Reading a nanobody interface on a Pseudomonas AAA+ ATPase

The nanobody covers the exposed face of a helix, together with the loops beside it, on an AAA+ ATPase domain-containing protein from Pseudomonas. Small and nonpolar side chains line the middle of this surface, and charged ones border it.

Target sequence: MTTKPQYTLETRVGECHEHGRFADNLVQLFGADPVWFGCPRCHFDARYSTDFDLRSKAVHLHRDRKLNEYLLDSGIPDRFMGCTFGNWEASMPDQVRAHAACEGFVAAFDENYAVGRSVMLLGTVGTGKTHLATAVLQRAIREHGHSGLRGLYATAGSIIRDVKATFGNRGRTEADVYADLIRPDLLVIDEVGVQHGTDFERQVLFEVINGRYEKIRPTLVVSNLGVTELRQCLGDRAVDRLRDKGGLVVLFRWASARGAA

Starting nanobody: QLQLVESGGGLVQPGGSLRLSCEASGFIFRKIADGWYRQAPGKQRELVAFISAEGGPHYADSVKGRFTISRDNAKNTVYLQMNSLRPEDTAIYYCAALEFVPGGLPEYWGKGTPVTVSS

This is the structural model for those sequences.
């Protein structure tokens, strides 16, 4: 059972020389040991207003620093770090639907995460799938990183290469690679379907998708393939796991804007 | 369930202004976007503007700088301010809302309000 971090972890009875007994709260800083907050009446006293402000600033600075670390550790390529929902161009109803589906997924992330609901972004090249996928991942990290959410972006090709790199390597095992891909709360697998389509490649991607499914962790798959071709590429079992609990299929079926210029 | 009613359409001269309103009534679980679309005679329905639940407004290139979409959540109403109107803006204007549910993105549409820009 995955438990999200709480701002207040524990409450105890404290005693203040000036204000008597009070409910003291154990508060968690991101990435740091929890600290007891102290007497709330002292915090509202004018003599302690500066100390309260300094504590508040320190918590916010640490929070922001950890959040930036999570974004940098997500593996999102530099060229996509500027991708937002606001700068994704939409001019057709199908594009509005794709935008709304992706934004809705992250807006309801707590509900989707609770059941491990996944998303597939499918359609031809140049339709903006990676932009929306990385926008989802970045917003999930920004909105939930304070609760401990970790996100990861990888291409199907890089996953396969990482597994192959463990062959004969005594330092990093195949199990370590899979564990690193299953552990993130949200994983984006981009460029699914550009591989050679070998049984090995299918097995690697299935083990990632199935391992995450068993841990009730959502996966966002991006592919230039349609649903039928994706089933041939990943196998029916993998696609069925991605569709479980109302997994979304978002179709990107419009002409590339590059070709229209 | 959710019902959308447009108003504010009519006849206007080129260069004029109109403000369209879309009032929502009924239940919606999780509204994720509101939008204005238009359909001219003989043409396909096209996006004019939309505003997402968390994001800012988006506009079609043909209306940028002239039209403004806005939302008043207290009144459950979405607006489209149309300035510097041109004859090519003549169309039936529809409001729409998108709901996010597990496995789906249901759409709700108004019946439309006609706008005529006559030179």
């Amino acid at each position: 059972m995955t438990t999200k971090p709480q701002y207040t972890l524990e409450t105890r009875v404290g005693e203040c020389h000036e204000h008597g007994r009070f409910a003291d709260n154990l508060v968690q800083l991101f990435g740091a040991d929890p600290v007891w907050f102290g007497c709330p009446r002292c915090h509202f006293d004018a003599r302690y207003s500066t100390d309260f402000d300094l504590r508040s600033k320190a918590v916010h600075l640490h929070r922001d620093r950890k959040l930036n670390e999570y974004l940098l550790d997500s593996g999102i390529p530099d060229r996509f770090m500027g991708c937002t929902f606001g700068n994704w161009e939409a001019s057709m109803p199908d594009q509005v639907r794709a935008h709304a589906a992706c934004e809705g997924f992250v807006a309801a992330f707590d509900e989707n995460y609770a059941v491990g609901r996944s998303v597939m972004l499918l359609g031809t090249v140049g339709t903006g799938k990676t932009h929306l996928a990385t926008a989802v991942l970045q917003r999930a990290i920004r909105e939930h990183g304070h609760s401990g959410l970790r996100g990861l972006y990888a291409t199907a090709g890089s996953i396969i290469r990482d597994v192959k790199a463990t062959f004969g390597n005594r330092g990093r095992t195949e199990a370590d690679v899979y564990a690193d891909l299953i552990r993130p709360d949200l994983l984006v697998i981009d460029e699914v379907g550009v591989q050679h389509g070998t049984d090995f490649e299918r097995q690697v991607l299935f083990e990632v998708i199935n391992g995450r499914y068993e841990k009730i962790r959502p996966t966002l798959v991006v592919s230039n393939l349609g649903v039928t071709e994706l089933r041939q590429c990943l196998g029916d079992r993998a696609v069925d796991r991605l569709r479980d609990k109302g997994g979304l299929v978002v179709l990107f079926r419009w002409a590339s804007a590059r070709g229209a210029a | 369930q959710l019902q959308l009613v447009e108003s504010g359409g009519g006849l206007v001269q080129p260069g004029g202004s109109l403000r369209l309103s879309c009032e929502a009534s009924g239940f919606i679980f999780r509204k994720i976007a509101d939008g204005w679309y238009r359909q001219a005679p003989g043409k396909q329905r096209e996006l004019v503007a939309f505003i997402s639940a968390e994001g800012g407004p988006h506009y079609a290139d043909s209306v940028k700088g002239r039209f403004t979409i806005s939302r008043d959540n207290a009144k459950n109403t979405v607006y489209l301010q149309m300035n510097s109107l041109r004859p090519e803006d003549t169309a039936i204007y529809y409001c729409a809302a998108l709901e996010f549910v597990p496995g789906g993105l249901p759409e709700y549409w108004g019946k439309g309000t006609p706008v005529t820009v006559s030179s």

All structures and effects described here are computed, and none has been confirmed by experiment. Residues are numbered sequentially along each chain, without an antibody scheme. Every substitution is in the binder, and each design is compared with its parent, the best design up to that point.

The first design combines G55Y and H58I in CDR2 with G104L in CDR3. The original residues only graze the target: G55 at E103, H58 at F85, G86, W88 and H99, and the binder's G104 at L248. Predicted affinity decreases sharply, and the binder cannot be placed reliably. The glycine sites may lack room for large side chains, though the three effects cannot be separated.

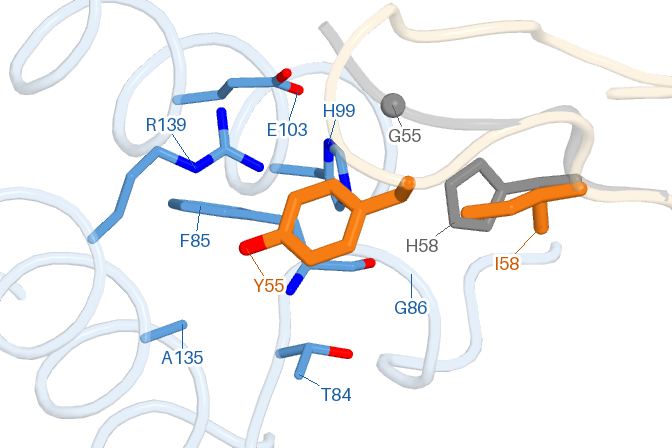
G55Y and H58I overlaid on the parent's pose, with old side chains in gray, new ones in orange and target residues, including F85, H99 and E103, in blue. Only one of the repeated predictions is pictured each time, with dashes for its possible hydrogen bonds; a bond that most other predictions lack is treated as absent in the text.

Next come S52T and E54S in CDR2, with L98D in CDR3. Binder S52 and E54 hydrogen-bond to target E103, E54 also rests against target R139, and L98 brushes target A100. The result is a large predicted loss, with no dependable binding geometry. Disturbed CDR2 contacts or a carboxylate near the nonpolar helix face could be responsible.

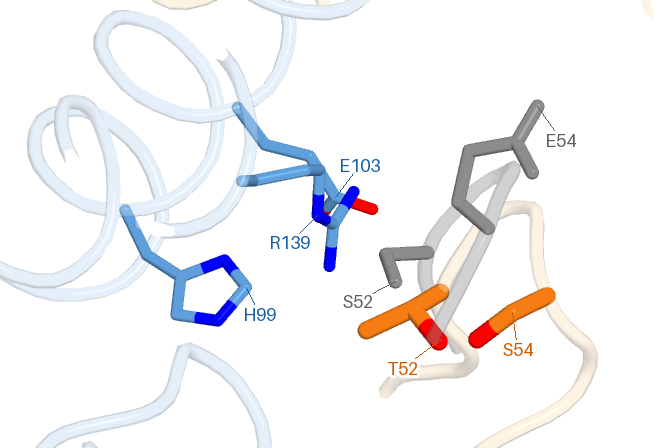
E54S and S52T on the parent's pose, beside target H99, E103 and R139.

Another design carries F29H, G55R and F100Q. F29 in CDR1 and G55 lightly touch target E111 and E103, respectively, while F100 in CDR3 lies across target A101, G104, F105, A108 and L248. Predicted binding is greatly reduced, and the pose becomes uncertain. Removing a ring from that nonpolar patch is a plausible cause, although it is not tested alone.

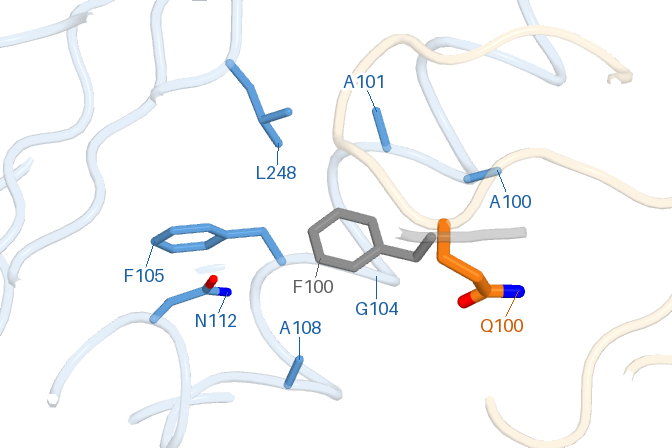
F100Q on the parent's pose, among target A101, G104, F105, A108 and L248.

Consider E54G with the CDR3 substitutions G103R and E107H. In the parent, E54 contacts target E103 and R139, G103 hydrogen-bonds to target G246 backbone to backbone, and E107 forms a salt bridge with target R97. The combination is predicted to destabilize the complex severely. No reliable structure emerges, and any of these polar contacts may have suffered.

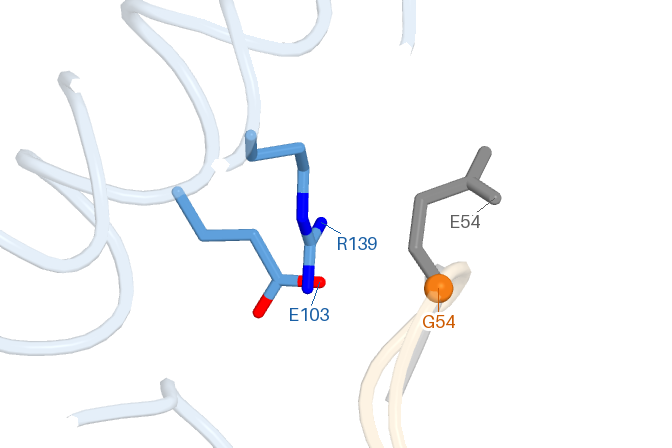
E54G on the parent's pose, next to target E103 and R139.

G103T alone changes the glycine that meets the backbone of target G246. Predicted affinity decreases steeply, leaving the binder's position unresolved. This CDR3 site probably needs glycine's small size or its unusual backbone angles, which would also fit the G103R design.

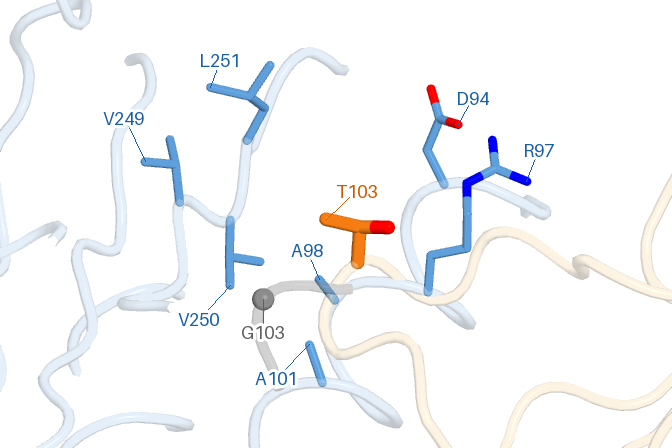
G103T on the parent's pose, near target R97, A101 and V249 to L251.

I32Y replaces a CDR1 residue that sits against target A100, E103 and G104. The predicted loss is large, and the new contacts cannot be assigned with confidence. Tyrosine is probably too bulky for a site so close to the helix.

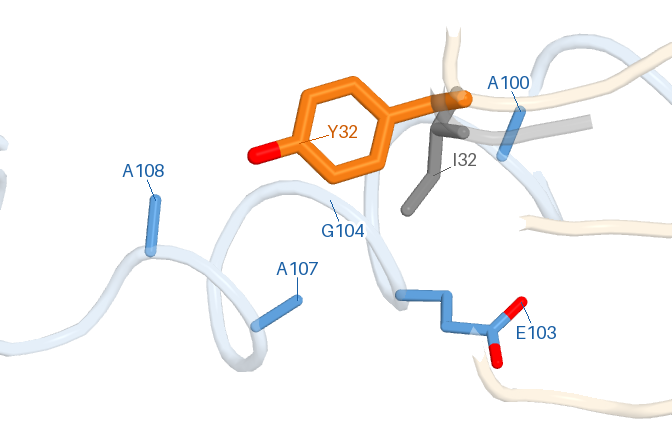
I32Y with target A100, E103, G104, A107 and A108.

The next design joins G55A and H58F to L105Q. G55 and H58 make only glancing contacts, whereas L105 in CDR3 leans on target R97 and A100. Predicted binding is strongly reduced, without a trustworthy pose. A polar amide may be a poor replacement for leucine, but the CDR2 substitutions could also contribute.

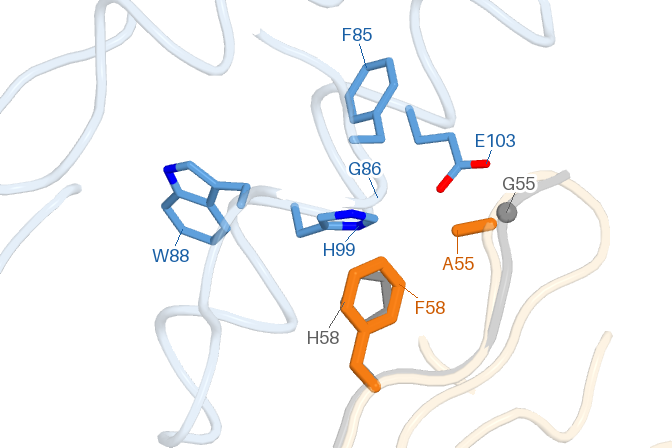
H58F and G55A on the parent's pose, with target F85, G86, W88, H99 and E103.

I32L, F100Y and L105V alter side chains that together cover the target helix from R97 to A108. A large predicted loss follows. L32 keeps target A100 and G104 but loses E103, Y100 touches less of the nonpolar patch while hydrogen-bonding to target N112, and V105 shifts to target A101 and L248. Even conservative substitutions, taken together, seem able to spoil a close fit.

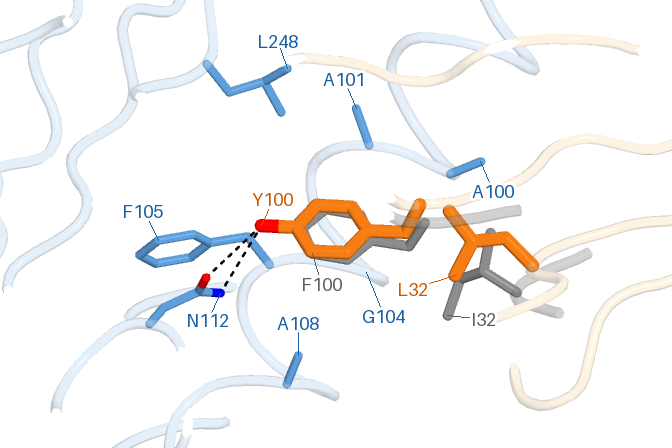
F100Y and I32L against target A100, G104, F105 and N112.

With the starting nanobody still the parent, R30G, S52F and F100Y are made together. R30 in CDR1 touches target A108 and pairs with target E111, S52 hydrogen-bonds to target E103, and F100 covers the patch around target F105. Predicted affinity increases, and this design becomes the parent. G30 has no lasting contact, while F52 settles against target A90, V96, H99 and A100, taking over A90 and H99 from binder F50. Y100 retains most of the nonpolar patch and adds a hydrogen bond to target N112. That pairing may help, but this comparison cannot credit any one substitution.

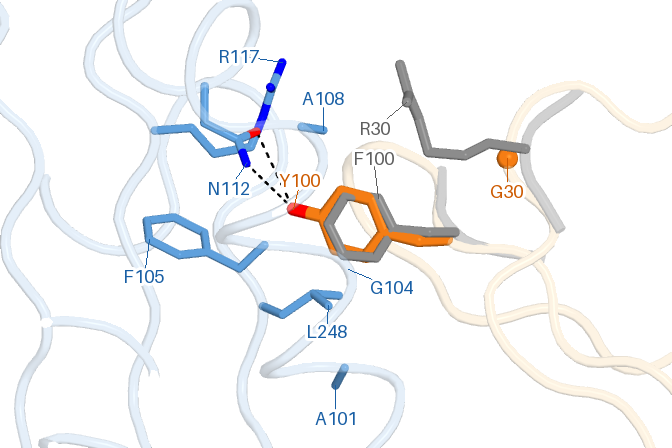
F100Y and R30G, with target residues including F105, A108, N112 and L248.

F52S then restores serine in place of the ring lying on target A90, V96, H99 and A100. Predicted binding is essentially unchanged, and the parent keeps F52. The serine only skims target H99 and E103, while binder L98 gains contact with target R97 and H58 loses target A90. The preceding gain therefore probably owes more to R30G, F100Y or both.

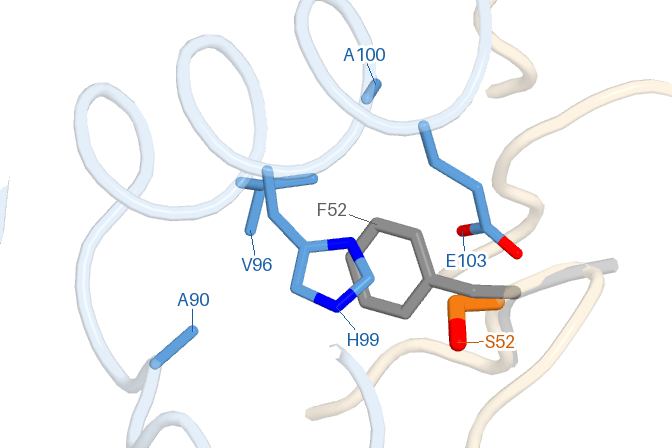
F52S beside target A90, V96, H99, A100 and E103.

F52Y, E54W and Y59H all fall in CDR2. F52 occupies the patch around target V96, E54 contacts target E103 and forms a salt bridge with target R139, and Y59 just reaches target S91. Predicted affinity decreases greatly, and no convincing arrangement of the complex remains. Added bulk and removal of the salt bridge are both possible reasons.

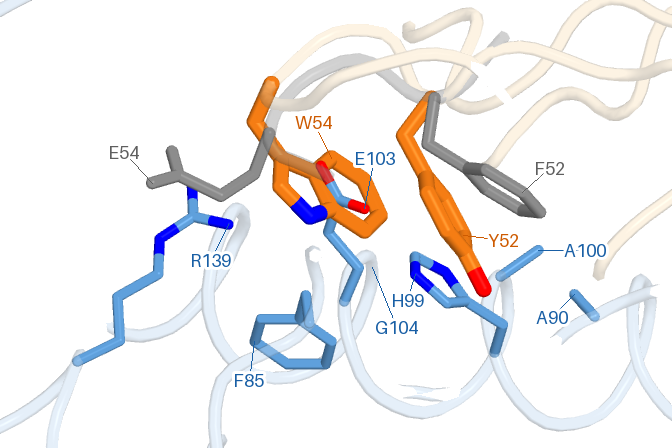
F52Y and E54W on the parent's pose, near target A90, H99, E103 and R139.

H58R changes a single CDR2 residue that rests on target A90. It is predicted to stabilize the complex and is carried into the new parent. Arginine keeps that contact and hydrogen-bonds to the backbone of target F85, G86 and W88, while binder E54 gains contact with target F85. A long side chain rich in hydrogen-bond donors appears well suited to this loop's carbonyl groups.

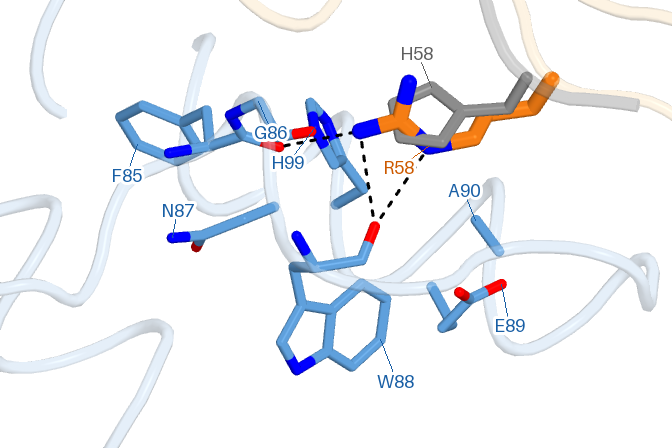
H58R at the target loop from F85 to A90.

L105Y replaces the leucine that now lies along target R97, A100 and A101, with a backbone hydrogen bond to R97. Predicted binding is reduced. Tyrosine keeps target R97 and A101 and reaches L248, but loses A100 and the hydrogen bond. Although binder L98 picks up target V96, the ring seems to fit the helix less well than leucine.

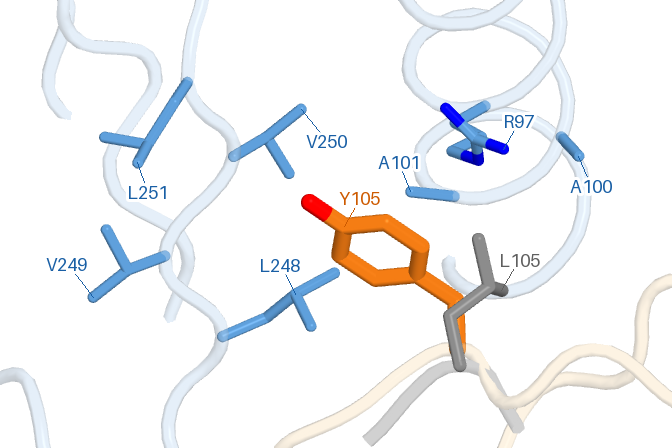
L105Y with target R97, A100, A101 and L248.

Now take D34I, F52S and R58H. D34 in CDR1 has no persistent target contact, F52 covers the patch around target V96, and R58 bonds to the target loop's backbone. Predicted affinity stays about level, so the parent is retained. I34 likewise makes no stable contact, S52 hydrogen-bonds to target E103, and H58 touches target A90 and H99. Nearby, binder I32 and E54 lose contacts, while L98 gains target V96. The contacts do not clearly explain why arginine can be given up here, and its advantage may depend on the surrounding sequence.

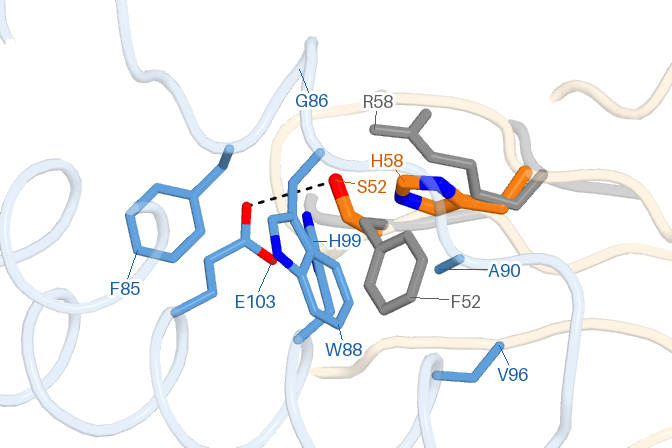
R58H and F52S with target F85, G86, W88, A90, H99 and E103.

L98W enlarges a CDR3 side chain that sits against target A100. This brings a large predicted loss and leaves the binding mode undefined. The indole ring likely needs more space than the center of the interface allows.

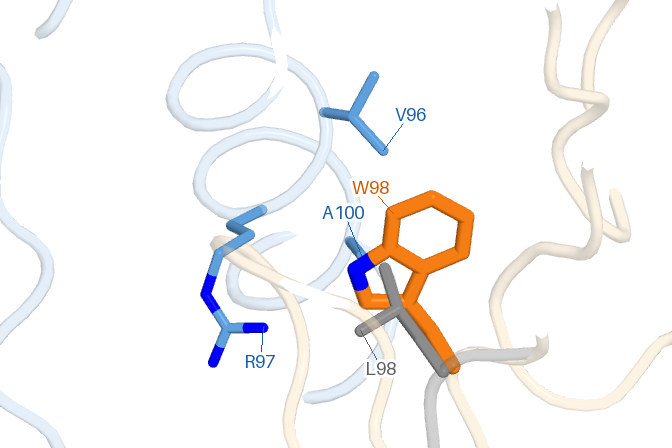
L98W on the parent's pose, facing target V96, R97 and A100.

The best design overall carries R30G, S52F, H58R and F100Y. Its interface is modelled with confidence, and predicted binding is greatly improved over the start.

Final sequence: QLQLVESGGGLVQPGGSLRLSCEASGFIFGKIADGWYRQAPGKQRELVAFIFAEGGPRYADSVKGRFTISRDNAKNTVYLQMNSLRPEDTAIYYCAALEYVPGGLPEYWGKGTPVTVSS

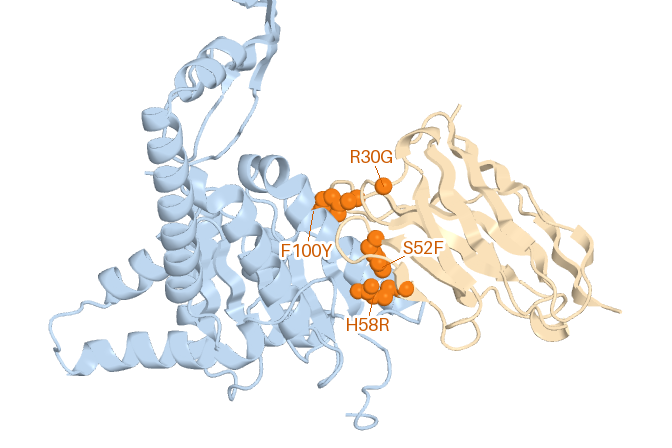
The whole final complex, with the target in pale blue, the binder in pale orange and side chains that differ from the start as orange spheres.

Against this target, the predictions favor medium-sized aliphatic side chains over the helix, with binder I32, L98 and L105 converging on target A100. They favor an aromatic residue at binder position 100, where tyrosine covers target G104, F105, A108 and L248 and also reaches N112. Framework residues Y37 and L47 extend the nonpolar contact around target P93. Binder position 52 accepts phenylalanine or serine, and the R30 salt bridge appears dispensable.

Around the rim, the favored design uses R58 to bond to the target loop's backbone, although histidine does about as well alongside I34 and S52. It keeps acidic E54 and E107 opposite target R139 and R97, and G103 against target G246. The predictions argue most directly against large rings at binder positions 32, 98 and 105, and against replacing glycine 103. Replacing glycine 55 also calls for caution, though those predicted losses all come in combination with other substitutions.